Student: The target is Protein C10 from Bemisia tabaci: MGDSSTFDVETAKAALMDILEAFEKHEQAPKLEQAKKNCGNDMLKTMQYVFPILVQIQMDVIKKYGFSDDRKGIVQFTQEIKVLEQEDETIMNLHGQIRSYFMPPINITNEALL

The starting nanobody, numbered sequentially along its chain, is: QVQLVETGGGSVQAGDSLTLSCAASERNFSTVFMGWYRQVPGKEREPVAALIVELGLANYADSVEGRFTISRDNAKNTMYLRMSSLKPEDTAVYYCAALLEDRSGTMSRYWGQGTQVTVSS

The two are predicted to dock like this:
Amino acid sequence: MGDSSTFDVETAKAALMDILEAFEKHEQAPKLEQAKKNCGNDMLKTMQYVFPILVQIQMDVIKKYGFSDDRKGIVQFTQEIKVLEQEDETIMNLHGQIRSYFMPPINITNEALL
Amino acid sequence: QVQLVETGGGSVQAGDSLTLSCAASERNFSTVFMGWYRQVPGKEREPVAALIVELGLANYADSVEGRFTISRDNAKNTMYLRMSSLKPEDTAVYYCAALLEDRSGTMSRYWGQGTQVTVSS
């Protein structure tokens, strides 16, 4: 119970879904797609070339939910999601999907193929 | 210039624990991302654990989830990989890697030299 009561589980789900949609529909989505192709499953390259684009898209989305549209806002947003995902499996799943853009599945071959 | 130095490797028995350390030789950089990779002879280097420093987000390979923990000591600018419940399959050369940002905003990728971890049954 605190000042963050207005960013509840349902609002967080909406924000996370908006972020995932924006990764495909934002004006920078073509740049994002090209960078992902260039980096493949290389985590270091992904952090160097993909991460800045993902952060910019996220900043544009989260400002609609009351966060500042800068690095501080992304950090605060992420911390609130980390708290909520401990108690809600849908938030955990959505956040995991967002994380897969920054940190491709480390054992990419372990899903269906291992 | 910047060098990443791994320490803490060695030989242990299955079920043991071991902690690897990774330190950067230079302090004029901001660490954006840190990770651990491993390589078994004859195979490509594979990621094991990763940390996005600013966001505090960690991720792990499924094969080590629940057994390995990546962490960072901000005061020492040192990254750690705590490995518990070690298995013979964890035998590999372990490398740390980092994405560092200099004062001009330029990001560069760095690899350590590797440290051997051997787990006997």

Tutor: None of these binders has been made or tested, and all structures and binding effects are computed.

Student: The first round is N59K+A97F+M107Y. Is that an upgrade or a downgrade?

Tutor: A large predicted downgrade. In the starting design, N59 in CDR2 rests on the target's M103, while A97 and M107 in CDR3 meet its L44 and Q48. All three replacements are bulkier, so crowding is plausible, but the variant has no reliable binding pose to check.

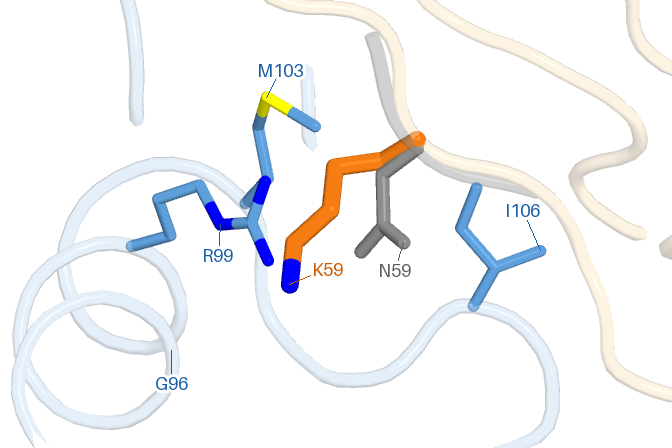
N59K overlaid on the earlier pose, with the old side chain gray, the new one orange, and target residues including M103 and I106 blue. Throughout, dashed lines are the polar contacts of just the one model drawn; only those that persist from model to model count as bonds in the text.

Student: Would L55S+L57Q+A97Y hold the target more firmly?

Tutor: No, far less firmly, by prediction. The binder's L55 covers the target's F51, I74 and V75, and L57 lies against its T78, K82 and R99. Polar replacements probably sacrifice that packing, and tyrosine may crowd position 97, though no convincing complex emerges.

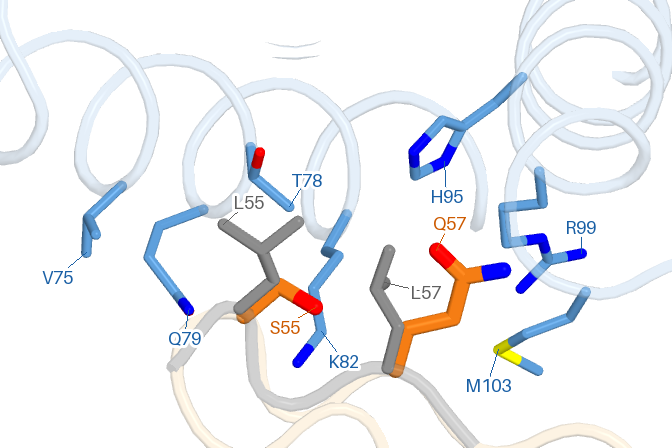
L57Q and L55S overlaid on the earlier pose, near target V75, T78, K82 and R99.

Student: Does A58I+A97Q+L99T bind better or worse than the baseline?

Tutor: Much worse in the model, with its placement uncertain. The binder's A58 only grazes the target, but A97 and L99 cover target L44, M47 and Q48. Glutamine and threonine may be too polar for that largely greasy patch.

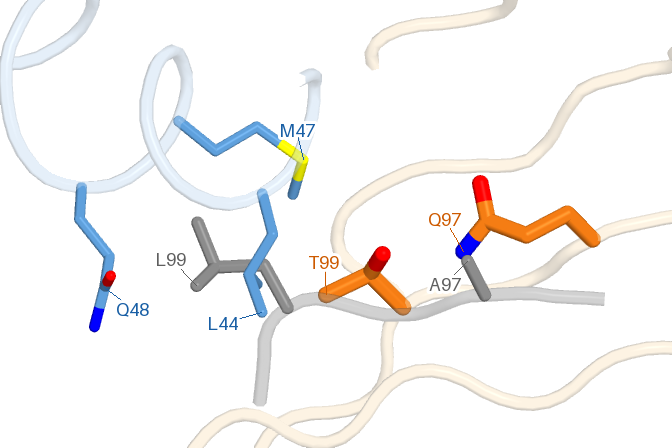
L99T and A97Q with target L44, M47 and Q48.

Student: After L55F+N59L+R109K, how well does it bind?

Tutor: Probably far less well, as the prediction settles on no pose. R109 in CDR3 lies along the target's L44 and K45 and hydrogen-bonds to its Q48. Lysine keeps the charge but has less reach. The ring at binder position 55 or the lost amide at 59 could equally be responsible.

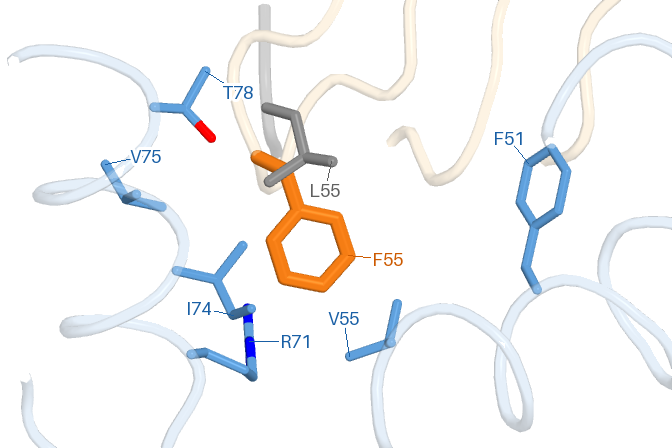
L55F with target F51, I74 and V75.

Student: Is L57T+R109L an upgrade or a downgrade?

Tutor: A steep predicted downgrade, without a trustworthy pose, so the starting design remains the baseline. Threonine has less surface than L57 to offer the target's T78, K82 and R99, and leucine cannot make R109's hydrogen bond to target Q48. Either loss could matter.

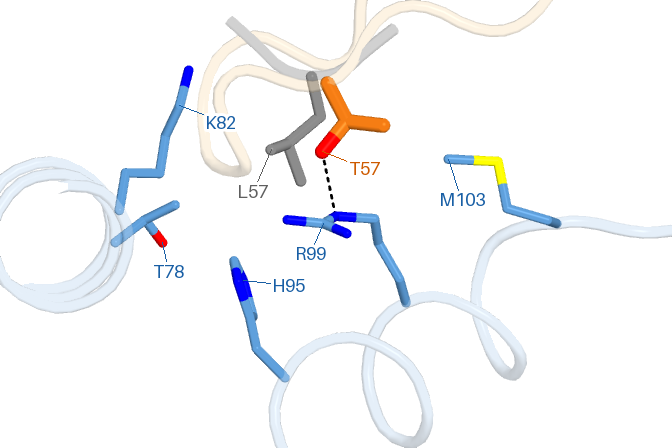
L57T with target T78, K82 and R99.

Student: Would T31I+G56E+N59D grip more firmly?

Tutor: Yes, it is predicted to, and it becomes the baseline. The contacts explain little. Position 31 in CDR1 has no steady contact before or after, E56 keeps glycine's backbone hydrogen bond to target K82, and D59 still rests on target M103. Added negative charge may suit the target's nearby K82 and R99, but no mutation is isolated.

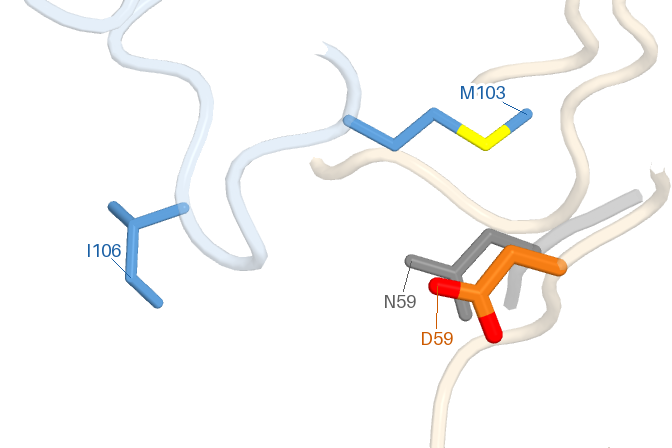
N59D with target M103 and I106.

Student: Is I52W+E54W better or worse than this baseline?

Tutor: Far worse, the model says. I52 in CDR2 nestles among the target's M47, F51, F102 and M103, whereas tryptophan keeps only M47, suggesting a poor fit. W54 spreads over target F51, V55, R71 and V75 but gives up the salt bridge to R71. The binder's L55 also loses a backbone hydrogen bond to target Q79.

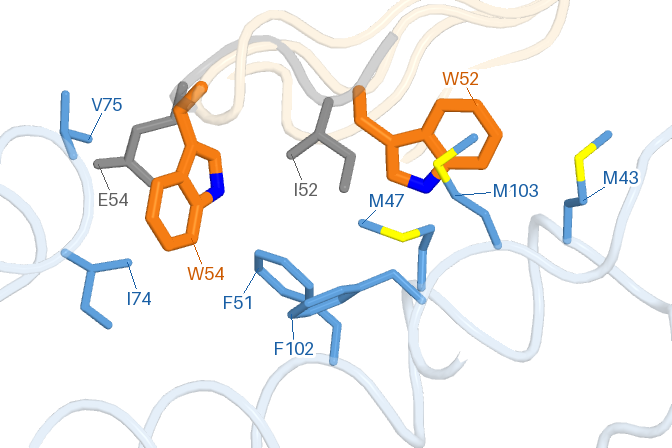
I52W and E54W with target M47, F51, V75 and F102.

Student: How does it bind after E54K+A97G+Y110W?

Tutor: Probably much less well, and no dependable pose is predicted. Lysine puts a positive charge where E54 pairs with the target's R71, which could repel it. Glycine removes the methyl group touching target L44, a residue that the binder's Y110 only brushes.

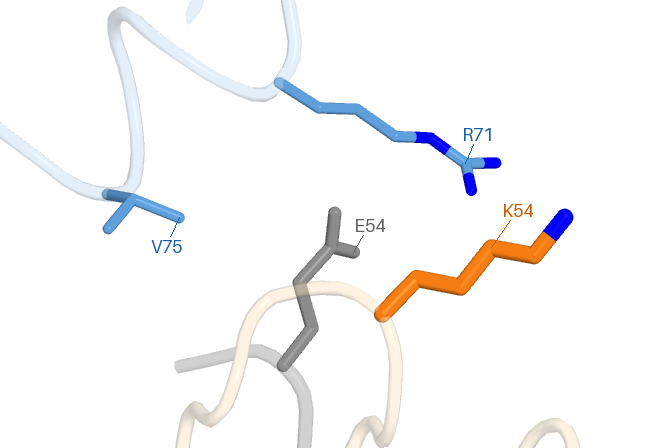
E54K with target R71 and V75.

Student: Which way does L51G+L57I go, upgrade or downgrade?

Tutor: A large computed downgrade. I57 leaves the target's T78 and K82, keeps R99 and F102, and adds M103. The binder's E56 gains a salt bridge to K82, while L55 loses its bond to target Q79. Binder position 51 hardly meets the target either way, but glycine there might loosen CDR2.

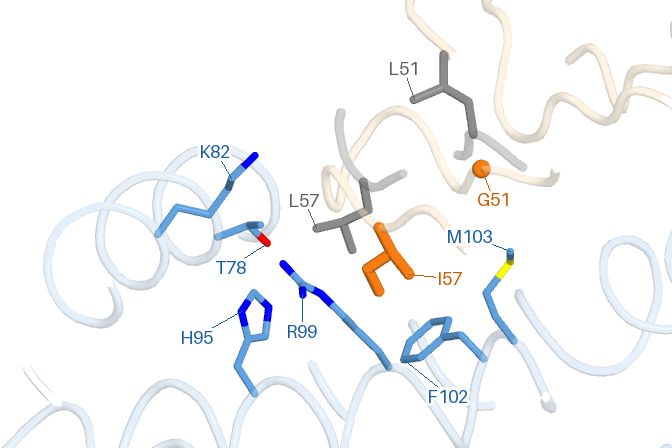
L57I and L51G with target T78, R99, F102 and M103.

Student: Would F33Y+E54I hold on more firmly?

Tutor: No, less firmly in the prediction. Y33 in CDR1 covers the same target M43, L44 and M47 as phenylalanine. I54 touches target F51 but abandons V75 and the salt bridge to R71. The binder's E101 now pairs with R71, apparently without making up for the changes.

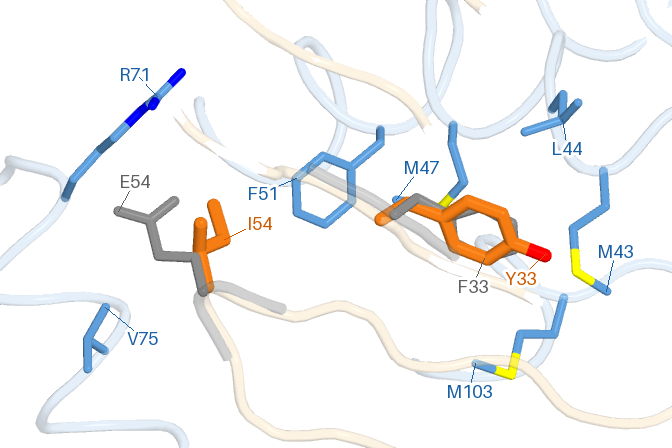
F33Y and E54I with target M43, M47, F51 and R71.

Student: Does L55N+D59A come out better or worse?

Tutor: Much worse, as modelled, with no clear pose. The baseline's L55 sits against target F51, I74, V75 and T78, a mostly nonpolar surface that probably suits asparagine poorly. Alanine at 59 also offers target M103 less to rest on.

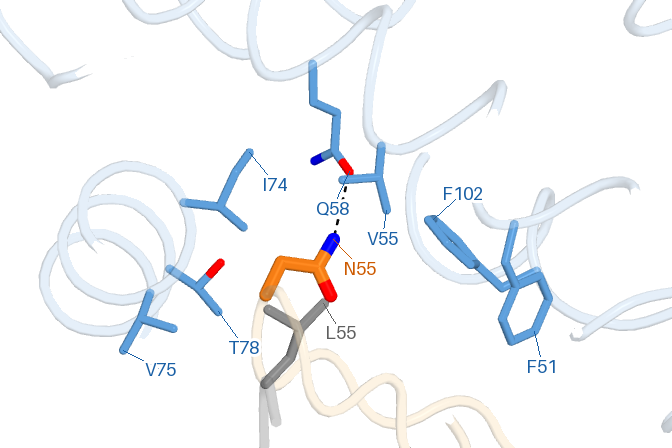
L55N with target F51, I74, V75 and T78.

Student: And after E54R+L99F?

Tutor: It probably binds far less well, and the model cannot place it reliably. Arginine, like lysine earlier, sets a positive charge facing the target's R71. Phenylalanine may also be too broad for L99's place beside target M47 and Q48.

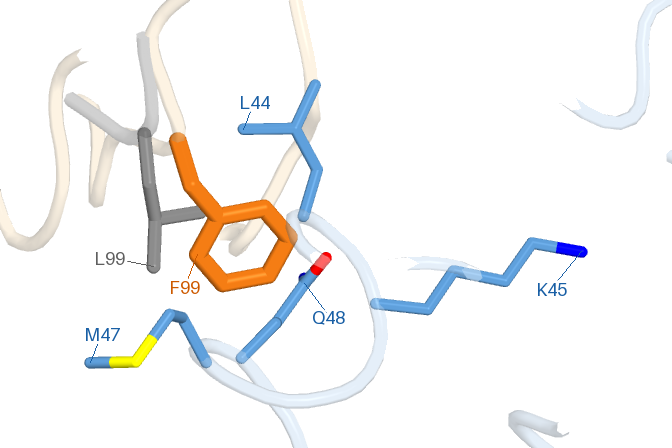
L99F overlaid on the earlier pose, near target M47 and Q48.

Student: Is L57I+D59N an upgrade or a downgrade?

Tutor: A predicted upgrade, and both mutations carry forward. The restored N59 now hydrogen-bonds to the backbone of target M103 and P104 and touches I106. The binder's I57, F33 and A50 all gain contact with M103, and E56 forms a salt bridge with target K82. This seems to outweigh L55 leaving target F51, I74 and V75. L57I also features in the L51G round, so its partner mutation evidently matters.

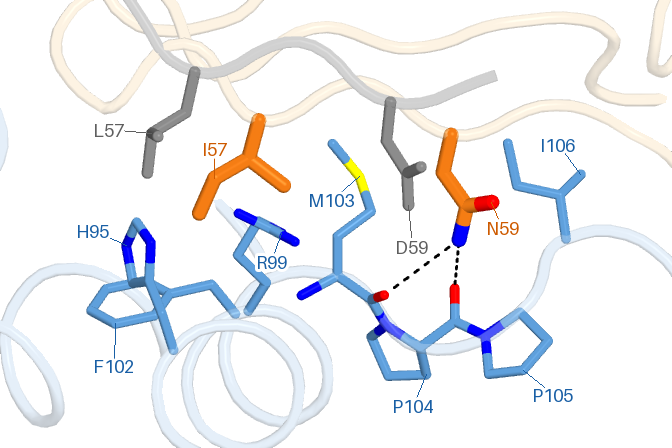
L57I and D59N with target R99, F102, M103 and P104.

Student: Would F33M+N59A+R109A give a firmer hold?

Tutor: No, a far weaker one is predicted, with no credible pose. Alanines cannot make N59's hydrogen bonds to the target backbone or R109's to target Q48. Flexible methionine also replaces the ring spanning target M43, L44, M47 and M103.

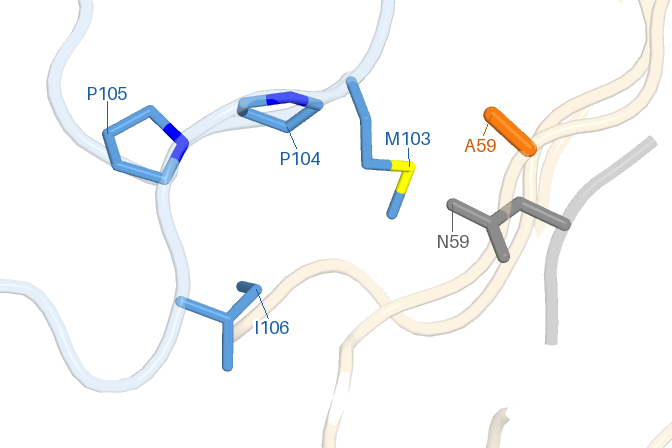
N59A with target M103, P104 and I106.

Student: Is A58I+M107L better or worse than the baseline?

Tutor: Better, by prediction, and it becomes the new baseline. L107 keeps the backbone hydrogen bond to the target's Q48 and trades contact with F51 for packing against Q48 and P52. Leucine may fit there more snugly. Position 58 has no steady target contact before or after, but it could shape CDR2, so the credit stays undivided.

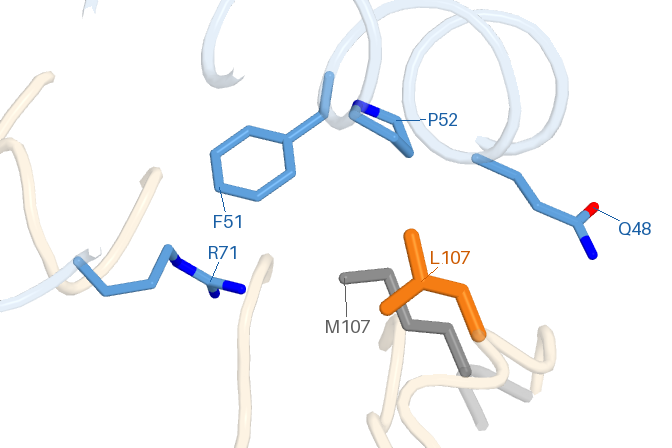
M107L with target Q48, F51 and P52.

Student: How well does it bind after V32I+L100F+R109S?

Tutor: Probably less well, according to the model. I32 touches the target's F51 as valine does, and neither residue at binder position 100 makes steady contact. S109 keeps only target L44, losing K45 and the hydrogen bond to Q48, which is the likeliest cost. The binder's E54 also slips off target V75.

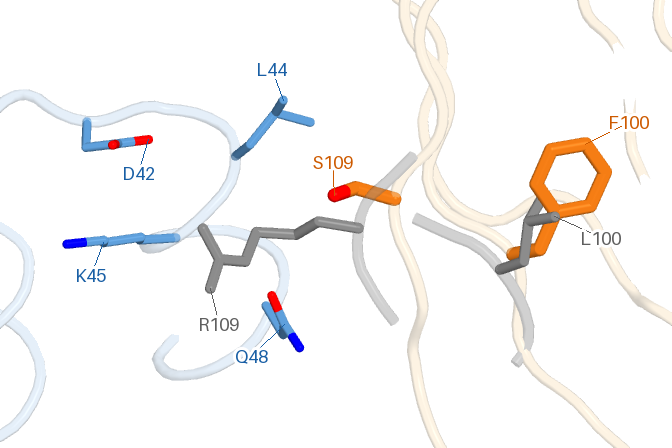
R109S and L100F with target L44, K45 and Q48.

Student: Is F33L+A50T+L99I an upgrade or a downgrade?

Tutor: A large predicted downgrade, and the binder shifts position. L33 and T50 end up against the target's P104, away from M103, while I99 gains target M43 but loses Q48. The binder's V32 and I52 lose target F51 and M47 respectively. New hydrogen bonds to target R99 apparently cannot compensate for the disturbed hydrophobic centre.

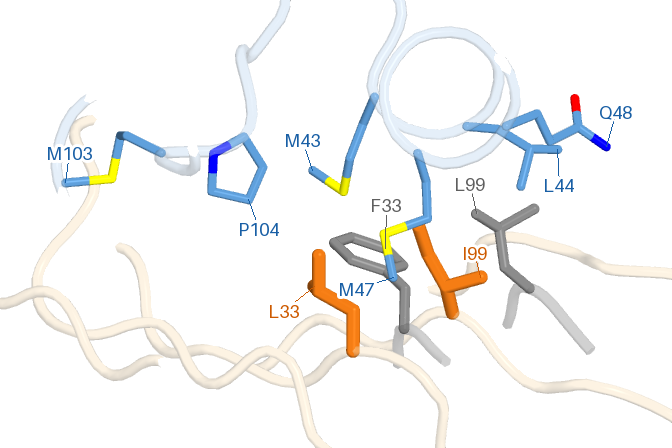
F33L and L99I with target M43, L44, M47 and P104.

Student: Would I52M+L55V+A97L hold more firmly?

Tutor: No, much less firmly in the prediction, which finds no reliable arrangement. All three stay hydrophobic, so shape may be the issue. Methionine lacks I52's branching among target M47, F51, F102 and M103, valine shortens L55's reach toward F102, and leucine adds bulk beside target L44.

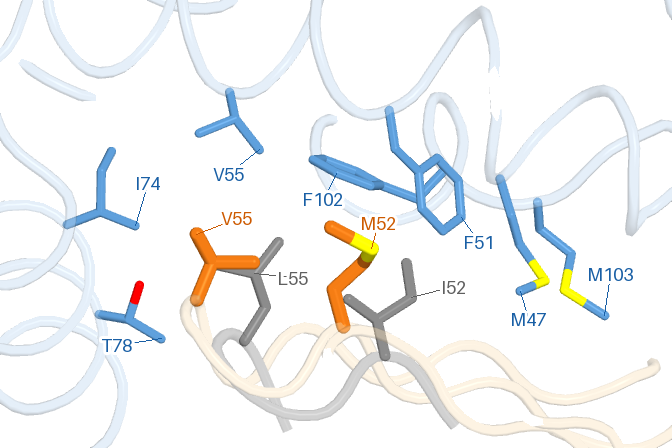
I52M and L55V with target M47, F51, F102 and M103.

Student: Does F33W+I52L+L99R bind better or worse?

Tutor: Far worse, as computed, with no secure pose. The binder's F33, I52 and L99 all converge on the target's M47. A larger ring, shifted branching and a charge could each disrupt that cluster.

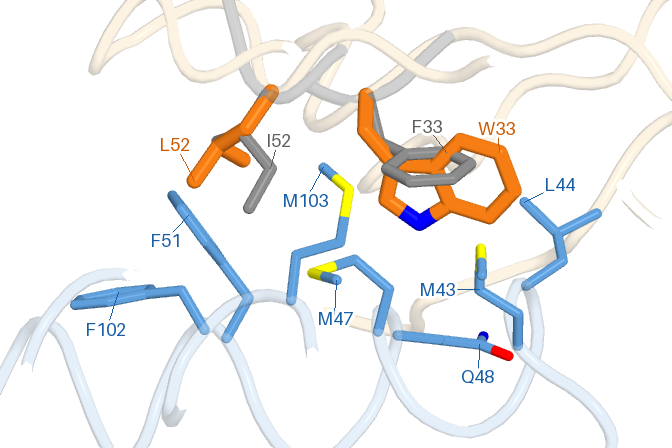
F33W and I52L overlaid on the earlier pose, near target M43, M47, F51 and M103.

Student: Which design is best overall?

Tutor: The one carrying T31I+G56E+L57I+A58I+M107L, with N59 restored. It has a confidently modelled interface and is predicted to bind far better than the start: QVQLVETGGGSVQAGDSLTLSCAASERNFSIVFMGWYRQVPGKEREPVAALIVELEIINYADSVEGRFTISRDNAKNTMYLRMSSLKPEDTAVYYCAALLEDRSGTLSRYWGQGTQVTVSS

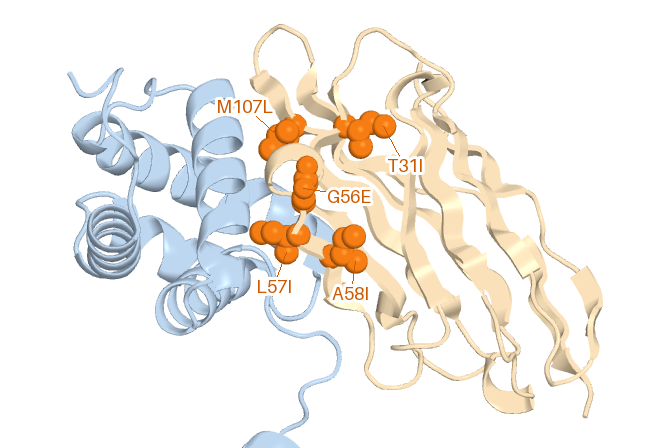
The final complex, with the target pale blue, the binder pale orange and the side chains that differ from the start as orange spheres.

Student: So what does this target want from a binder?

Tutor: The predictions favor a closely fitted hydrophobic centre. The binder's F33, I52 and L99 gather around target M47, with small A97 and framework W111 against target L44. On the flanks, I57 lies on the target's R99, F102 and M103, L55 on F102, and L107 on Q48 and P52.

Around that centre, they favor acidic side chains at binder positions 54 and 101 for the target's R71, and at 56 for its K82. Asparagine at 59 bonds to the target's M103 and P104 backbone, and arginine at 109 reaches its Q48.

Since every round combines mutations, the warnings are inferences. The predictions argue against losing the acid at 54, shortening R109, replacing A97, putting glycine at 51 or polar residues at 55 and 99, and reshaping F33, I52 or L99, even with other hydrophobic side chains.